# Side-chain chemistry at a minibinder interface with a Nocardia oxidase family protein

A binder at this site must cover nonpolar side chains on a set of β-strands while accommodating the acidic and basic groups around them, which are costly to bury without a partner. The target is a pyridoxamine 5'-phosphate oxidase family protein from Nocardia, and the binder is a helical miniprotein of 76 residues.

Target sequence: MGKRVVGTGSESSGDPRALSLVAALELLGYASAGRLIYIRHALPTLHPAGHLLEGGDLIVFLAATASLGPQRQVVSYQADPLDPATGLRWCVLVTGISNEITDPAEQRHYRTVMPLVAGARPRLLRIHPELAERIADLDGVNER

Starting binder sequence: MSKKERKKYFKKMKKMIKKLYKSKNPKKALKKVKKLIKELENDPDVKNYYSDEDWYEILIILKMLSLQLKYELEEE

Predicted complex (target, then binder):
């Protein structure tokens, strides 16, 4: 019985930074903190944040003092999970539309289960991911 | 390329991004944003205009803007 897997061509499958949404969310599950990236007054702003997964969505926790406006807007979320299967650290970026969670029952639920993050009363965002990619792991590379 | 020259390219790109964010023609702006993303990802001469950090920042911002413009066109 032949043991060798038949490869029909090592696919040159495009951008090496590309990452499926499913893979990105799975990797983010191995971390609890990262950075939210949003635009305010046409300028990029980066803010520390915590996160957890809910179905296909990312729930993000921000300090109440974050300058993010209340309206729906496209944001990015970046974290550096350690993949336990390979021992490699990834730099994962997810981009999608955000909505602030304002329903009191949902707020109570997430505040009960969220990891410890900044502030006593964090703002809660739901991000619906549409793009995911791997960014080069600068922490894991010795500068030459 | 000198640090001073890279600063000039970065400043010019940030000005272009601000104009694209304020564009009154989102369809045309989206087309331009997609072209810029393609150049940044695929053209080593263009990539060389920026430090690695600035290149990543620009690319993230352009991808966010691309998606934002897509939503604006769907809402109109």
């Amino acid at each position: 019985m032949g043991k060798r897997v038949v490869g029909t061509g090592s696919e040159s499958s495009g951008d090496p930074r590309a990452l499926s949404l499913v893979a990105a969310l799975e990797l983010l599950g191995y971390a609890s903190a990262g950075r939210l990236i949003y635009i305010r007054h046409a300028l990029p702003t980066l803010h520390p944040a915590g996160h957890l997964l809910e179905g296909g969505d990312l729930i993000v926790f921000l300090a109440a003092t974050a300058s993010l406006g209340p309206q729906r807007q496209v944001v990015s979320y970046q974290a550096d999970p350690l993949d336990p299967a390979t021992g490699l650290r990834w730099c994962v970026l997810v981009t999608g539309i955000s909505n602030e969670i304002t329903d009191p029952a949902e707020q109570r639920h997430y505040r009960t289960v969220m990891p410890l993050v900044a502030g006593a009363r964090p703002r809660l965002l739901r991000i619906h991911p549409e793009l995911a990619e791997r960014i080069a792991d600068l922490d894991g590379v010795n500068e030459r | 390329m000198s640090k001073k020259e890279r600063k000039k390219y970065f400043k010019k790109m940030k000005k272009m991004i601000k104009k694209l964010y304020k564009s009154k023609n989102p369809k045309k702006a989206l087309k331009k944003v997609k072209k810029l993303i393609k150049e940044l990802e695929n053209d080593p001469d263009v990539k060389n205009y920026y430090s690695d950090e600035d290149w990543y920042e620009i690319l993230i911002i352009l991808k966010m803007l691309s998606l934002q413009l897509k939503y604006e066109l769907e809402e109109e």

Binder helix 4 initially supplies most of the interface, with additions from helices 1 and 2. Each step mutates the running best and is compared with it. All structures and changes in binding come from computation, not experiment. Target residues are labelled as such, and all others belong to the binder.

## Helix 4 and the scaffold behind it

Step 1 is Y56→N + L67→M + L73→I, all in helix 4. Y56 rests against target I135, L67 touches target V74 and E130, and L73 has no persistent partner. Predicted affinity is higher, and the variant becomes the running best. N56 only grazes target I135 and I73 remains free, while M67 adds target T95 and G96 to leucine's contacts. Elsewhere, K18 meets target A42 and K63 meets target L131. Methionine's longer, flexible chain may fit the strand better, although its contribution is not isolated.

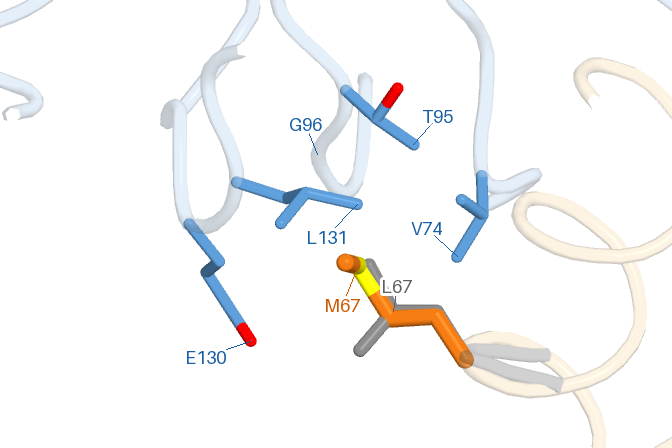
L67→M beside target V74, T95, G96 and E130, with the old side chain in gray, the new one in orange and target residues in blue. In every panel, a dashed line is a polar contact in that particular model; the description keeps to bonds found in a majority of the models.

Step 2, V33→S + K47→R, changes residues in helices 2 and 3 that make no lasting contact with the target. The pair is predicted to be beneficial and is carried forward. Neither new residue engages the target, so the contacts leave the gain unexplained.

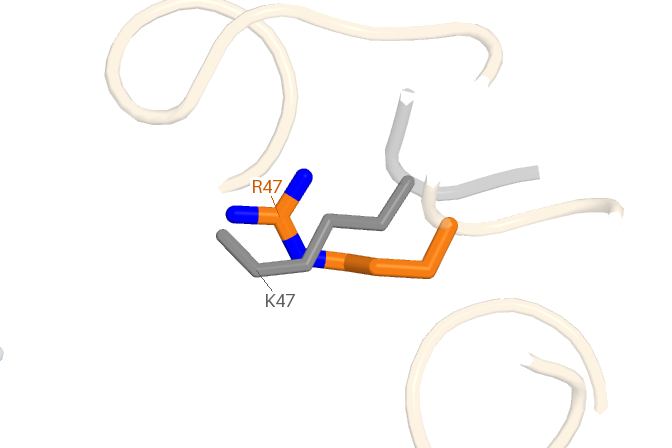
K47→R, with no target residue near enough to be drawn.

## The central strands and their flanks

Step 3 combines N56→H + M64→V. N56 grazes target I135, while M64, midway along helix 4, lies against target I37, Y38, I39, V75 and S76. Predicted affinity is much lower. H56 touches target L138, and V64 gains target L93 but loses target Y38 and V75. The binder shifts, and M67 gives up much of its packing. Short, β-branched valine probably cannot fill methionine's space, though H56 may share the cost.

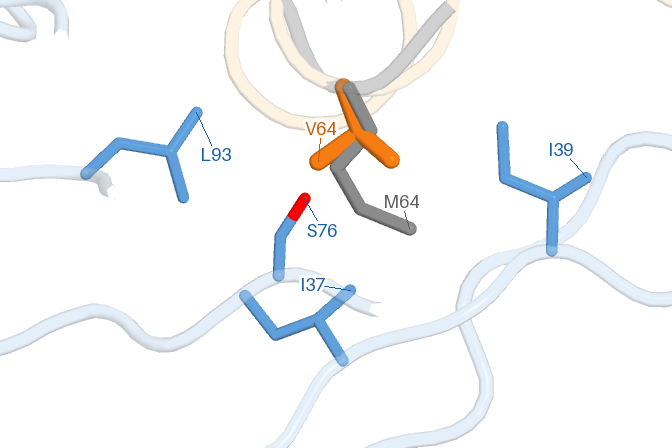
M64→V among target I37, I39, S76 and L93, with the old binder superposed on the new pose.

Step 4 is D52→S + Q68→D in helix 4. D52 has no regular partner, whereas Q68 hydrogen-bonds to the backbone of target R72 and V74 and leans on target Q73 and V74. The mutations are predicted to destabilize the complex strongly. In a shifted pose, D68 touches target V74 without those hydrogen bonds, and I61 reaches target I39. Aspartate is shorter than glutamine and lacks its amide donor, a likely source of the loss.

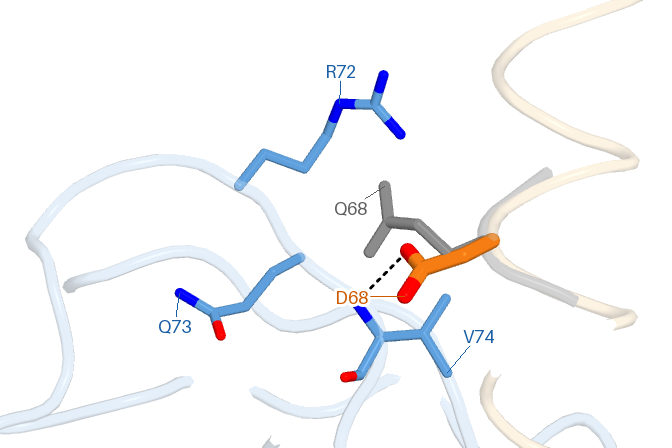
Q68→D next to target R72, Q73 and V74.

Step 5, K18→R, alters a helix 1 residue that touches target A42. It is predicted to be neutral and is not retained. R18 lies against target L43 instead, apparently trading one peripheral contact for a comparable one.

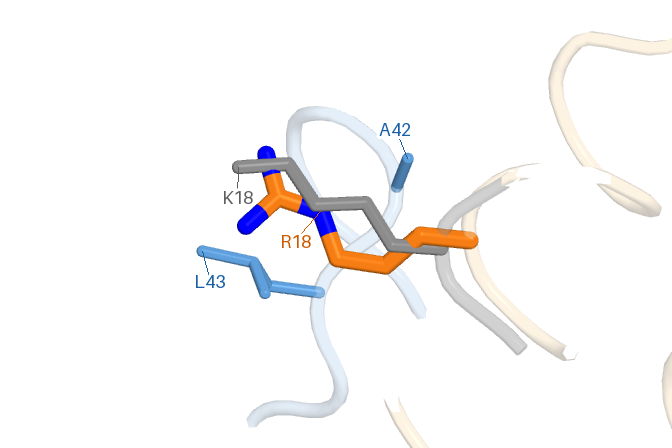
K18→R beside target A42 and L43.

Step 6 introduces D52→Y + I60→Y + Q68→L. D52 is unengaged, I60 in helix 4 covers target I37 and L93, and Q68 bonds to the target backbone. The variant badly underperforms in silico. No reliable binding pose emerges, so its contacts are unknown. Crowding by Y60 and the inability of the L68 side chain to hydrogen-bond are both plausible causes.

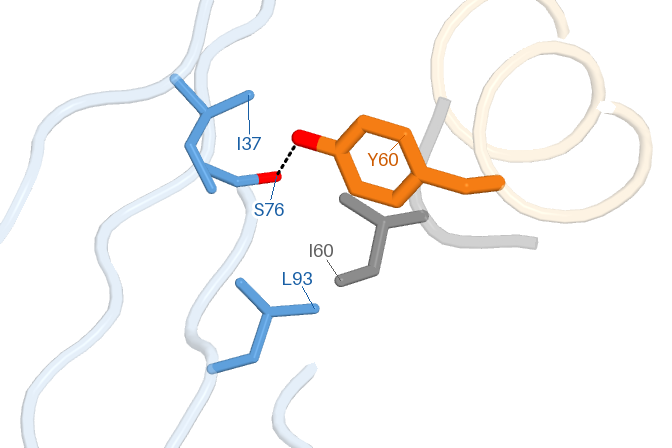
I60→Y with target I37, S76 and L93.

In step 7, E41→Q + I61→Y, the helix 2 glutamate has no stable contact in the running best, and the helix 4 isoleucine sits against target P44. Predicted affinity is essentially unchanged, and the running best stands. The binder shifts, with Q41 brushing target D15 and Y61 still on target P44. Position 61 seems to have room for a ring.

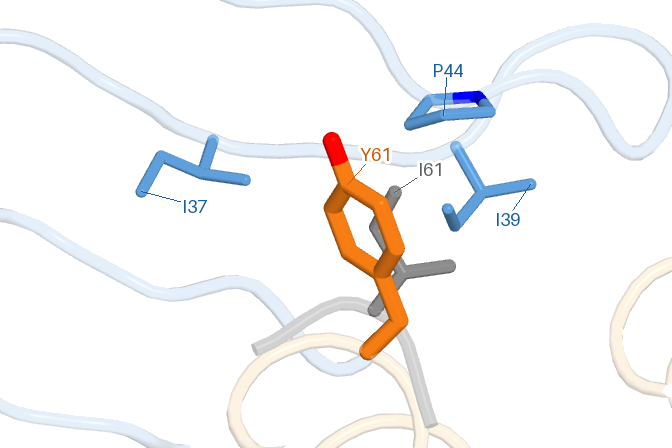
I61→Y near target I37, I39 and P44.

Step 8 is K18→Y + Y21→V + M64→L. In helix 1, K18 touches target A42 and Y21 touches target I39, while M64 spans the central strands. A large drop in affinity is predicted. Y18 keeps its partner, V21 adds target A42, and L64 exchanges target S76 for target V74. As the binder shifts, L65 meets target I39, and M67 trades target G96 for target L131. Branched leucine may seat the helix less well, but removal of the Y21 ring could also matter.

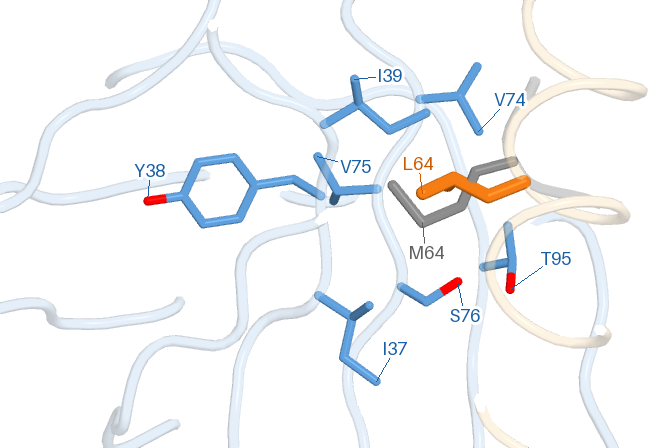
M64→L among target I37, Y38, I39, V74, V75 and S76.

## The C-terminal part of helix 4 and its neighbours

Step 9, N56→Y + M67→L, restores two starting residues. N56 skims target I135, and M67 contacts target V74, T95, G96 and E130. The reversion is predicted to be strongly deleterious. Y56 covers target I135 and L138, but L67 retains only target V74. Target R17 now forms a salt bridge with E41 and lies near the like-charged K63. The result supports the N56 and M67 pairing without separating their effects.

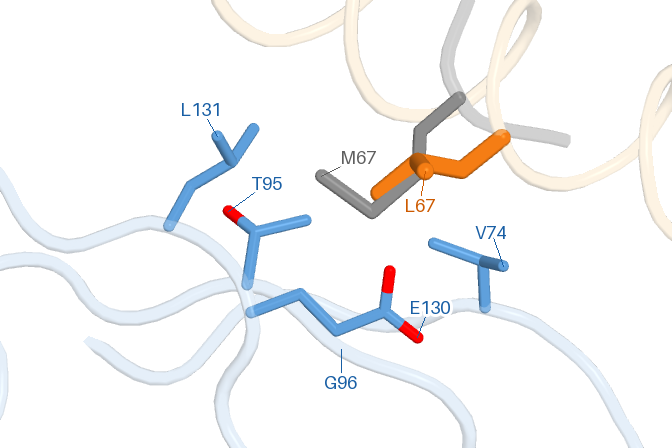
M67→L beside target V74, T95, G96 and E130.

Step 10 pairs K22→V + Y71→R. K22 in helix 1 touches target A42; Y71 in helix 4 lies across target V74, I97 and E130, hydrogen-bonding to the glutamate. Predicted affinity is far lower. V22 makes no lasting contact, and R71 keeps target I97 but loses the hydrogen bond and meets target R72. The shifted pose also puts K63 near target R17. Lost ring packing and repulsion between positive charges probably contribute.

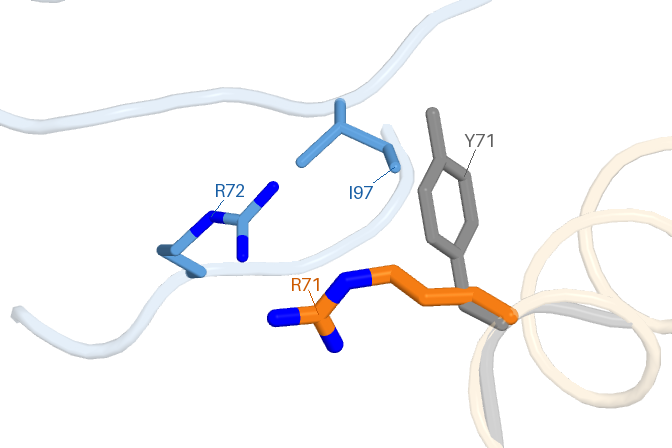
Y71→R near target R72 and I97, with the old binder overlaid on the new pose.

Step 11 is Y21→F + M67→Q. Y21 rests on target I39, and M67 reaches from target V74 to target T95, G96 and E130. Marked destabilization of the complex is predicted. The pose shifts; F21 keeps target I39 and adds target A42, whereas Q67 holds only target V74. Glutamine approaches methionine in length, but its polar amide seems a poor substitute for the thioether.

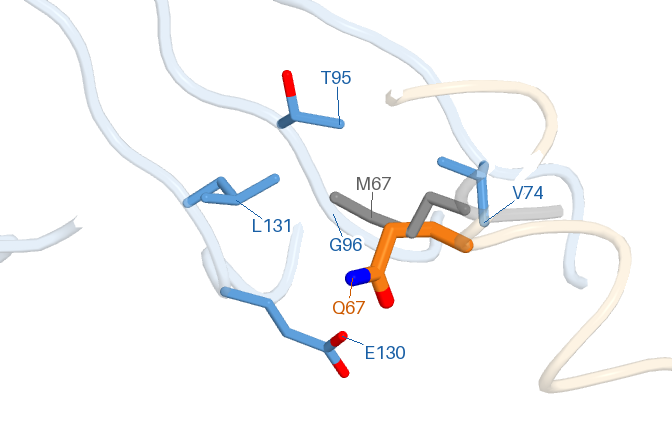
M67→Q with target V74, T95, G96 and E130.

Step 12 makes Y21→H + K63→Y + E75→T. Y21 touches target I39. On helix 4, K63 contacts target L131 and forms a salt bridge with target E133, and E75 forms another with target R72. In silico, the variant underperforms by a wide margin. The binder adopts a different pose, with H21 on target I39 and A42, T75 disengaged, and Y63 touching target I135 and hydrogen-bonding to target R17. The lost salt bridges may have helped align the helix.

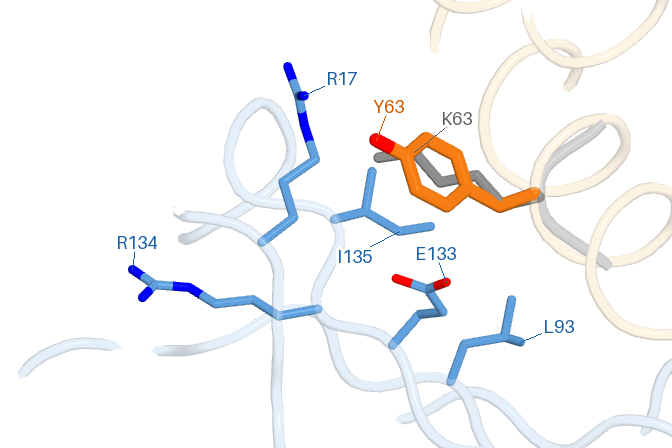
K63→Y near target R17, L93, E133 and I135, with the old binder superposed on the new pose.

Step 13 is M67→Q + Y71→L + E75→D. M67 and Y71 jointly cover target V74, T95, G96, I97 and E130, and E75 pairs with target R72. The combination is predicted to be highly deleterious. D75 preserves the salt bridge, but Q67 touches just target V74 and L131, L71 touches only target I97, and K63 approaches target R17. Reduced packing and the missing hydrogen bond to target E130 are the likelier causes.

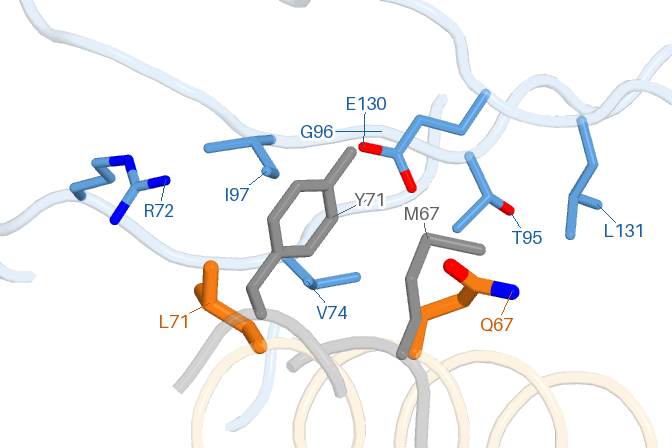
M67→Q + Y71→L facing target V74, I97, E130 and L131.

Step 14, M64→L + E75→K, replaces the methionine on target I37, Y38, I39, V75 and S76 and the glutamate paired with target R72. Predicted affinity falls steeply, and the binder cannot be placed with confidence. Lysine would turn attraction to target R72 into repulsion, perhaps compounding a poorer fit of leucine at position 64.

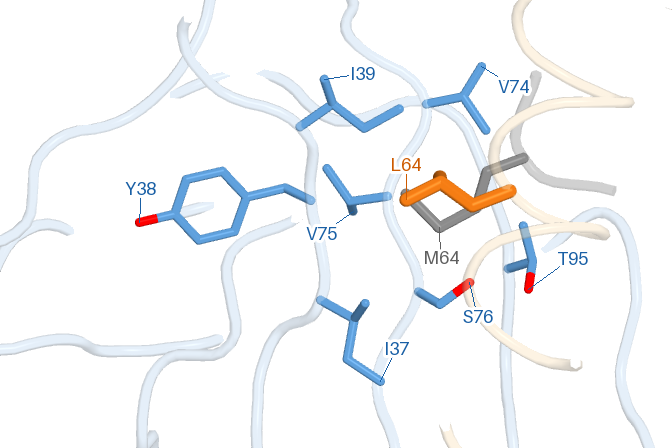
M64→L with target I37, Y38, I39, V75 and S76.

Step 15 is S33→A + Y71→E. S33 has no steady partner, while Y71 covers target V74 and I97 and bonds to target E130. Predicted affinity is lower, and the step 2 design remains the running best. In a shifted pose, E71 touches target I97 and forms a salt bridge with target R72 but sits near target E130; K63 again nears target R17. The new bridge may partly offset the lost ring and the repulsion between like charges.

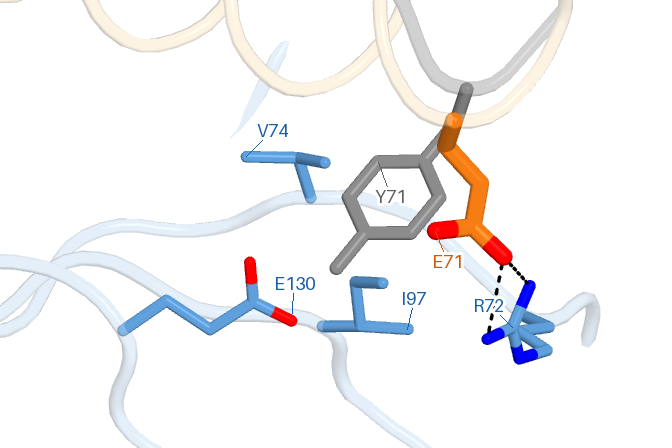
Y71→E among target R72, V74, I97 and E130.

## The target's N-terminal loop and the edges of the site

Step 16, I60→T, places a smaller, polar side chain where isoleucine contacts target I37 and L93. The mutation is predicted to stabilize the complex and joins the running best. T60 gives up target I37, keeps target L93 and hydrogen-bonds to target R17. The binder shifts, bringing E41 and W55 against target P16 and giving N56 a backbone hydrogen bond with target R17. Threonine appears to suit this boundary, offering a methyl group for packing and a hydroxyl for the loop arginine.

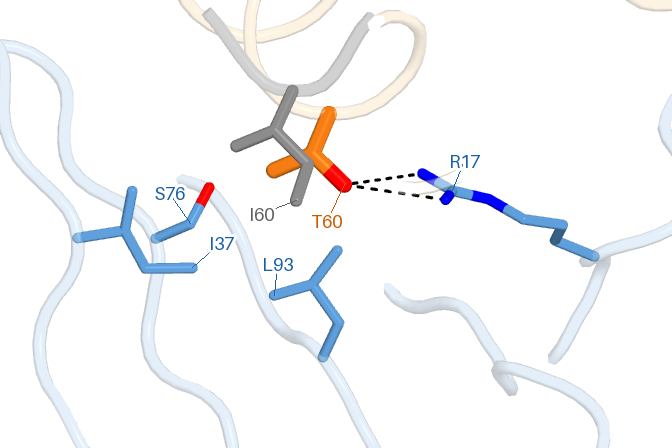
I60→T beside target R17, I37, S76 and L93.

Step 17 is E41→D + N56→S + I61→R. E41 now touches target D15 and P16 and lies near target E133, N56 bonds to target R17 and touches target I135, and I61 rests on target P44. The variant underperforms in silico and is not kept. D41 loses its packing yet remains near the like-charged target D15. S56 keeps a hydrogen bond to target R17 and R61 stays on target P44, but T60 loses its hydrogen bond. A looser hold on the loop may be responsible.

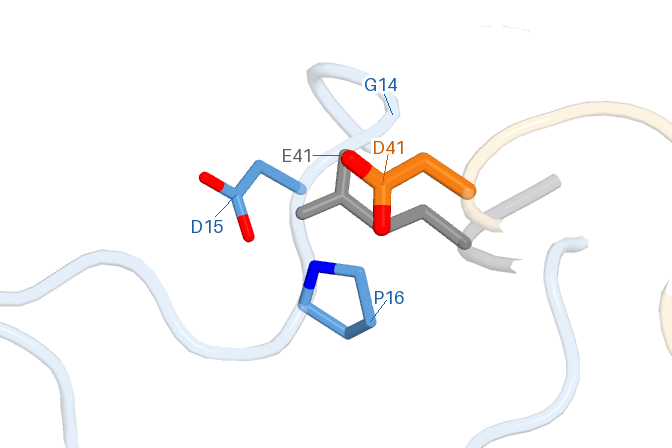
E41→D near target G14, D15 and P16.

Step 18 is K63→R. The lysine forms salt bridges with target D15 and E133, touches target L131 and lies close to target R17. Predicted affinity is much lower. R63 retains all these contacts, so they do not explain the loss. Elsewhere, E41 and W55 leave target P16 and K18 regains target A42, suggesting that the bulkier guanidinium group may disturb the fit against the loop.

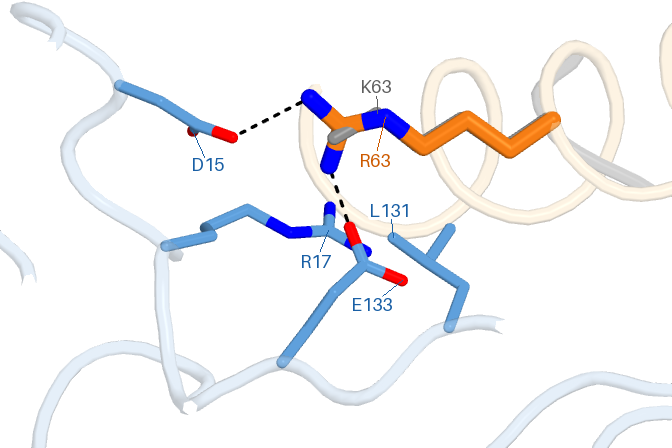
K63→R among target D15, R17, L131 and E133.

Step 19, Y71→D, replaces the tyrosine that lies on target V74 and I97 and hydrogen-bonds to target E130. It is predicted to be severely deleterious, and no dependable pose is obtained. Aspartate probably cannot cover the nonpolar patch, and it would bring negative charge near target E130, perhaps without glutamate's reach toward target R72.

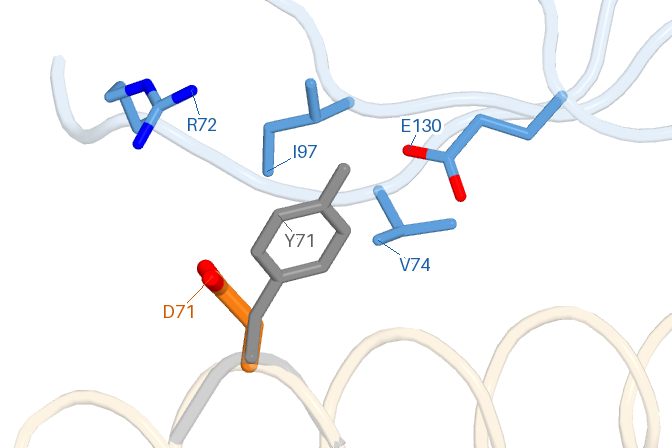
Y71→D near target R72, V74, I97 and E130, with the variant overlaid on the earlier design's pose.

## The interface as a whole

The overall best design is that of step 16, carrying V33→S + K47→R + Y56→N + I60→T + L67→M + L73→I. Its predicted affinity is far higher than that of the starting design, and its interface is modelled with confidence.

Final binder sequence: MSKKERKKYFKKMKKMIKKLYKSKNPKKALKKSKKLIKELENDPDVRNYYSDEDWNEILTILKMLSMQLKYEIEEE

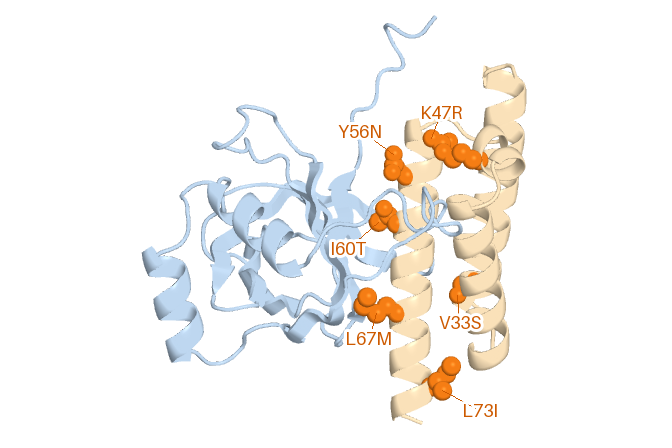
The final complex, with the target in pale blue, the binder in pale orange and side chains that differ from the start as orange spheres.

The predictions favor a helix that lays flexible, unbranched nonpolar side chains across the strands: M64 around target I37, I39 and S76, and M67 between target V74 and E130. They also favor an amide at position 68 for the backbone of target V74, and tyrosine at 71 to cover target I97 while bonding to target E130. Of these positions, only 71 is tested alone, so support for the others rests on combined mutations.

Toward the loop, the favored residues are threonine at 60 and, less certainly, asparagine at 56, both bonding to target R17, with W55 against target P16. Lysine at 63 pairs with target D15 and E133, and an acidic residue at 75 complements target R72 at the opposite edge. Positions 18 and 61 appear more tolerant.

The predictions disfavor designs with branched residues at 64, leucine or glutamine at 67, no amide at 68, a charged or aliphatic residue at 71, or a positive charge facing target R72. Matching the charge is not always sufficient, since even arginine in place of K63 sharply lowers predicted affinity.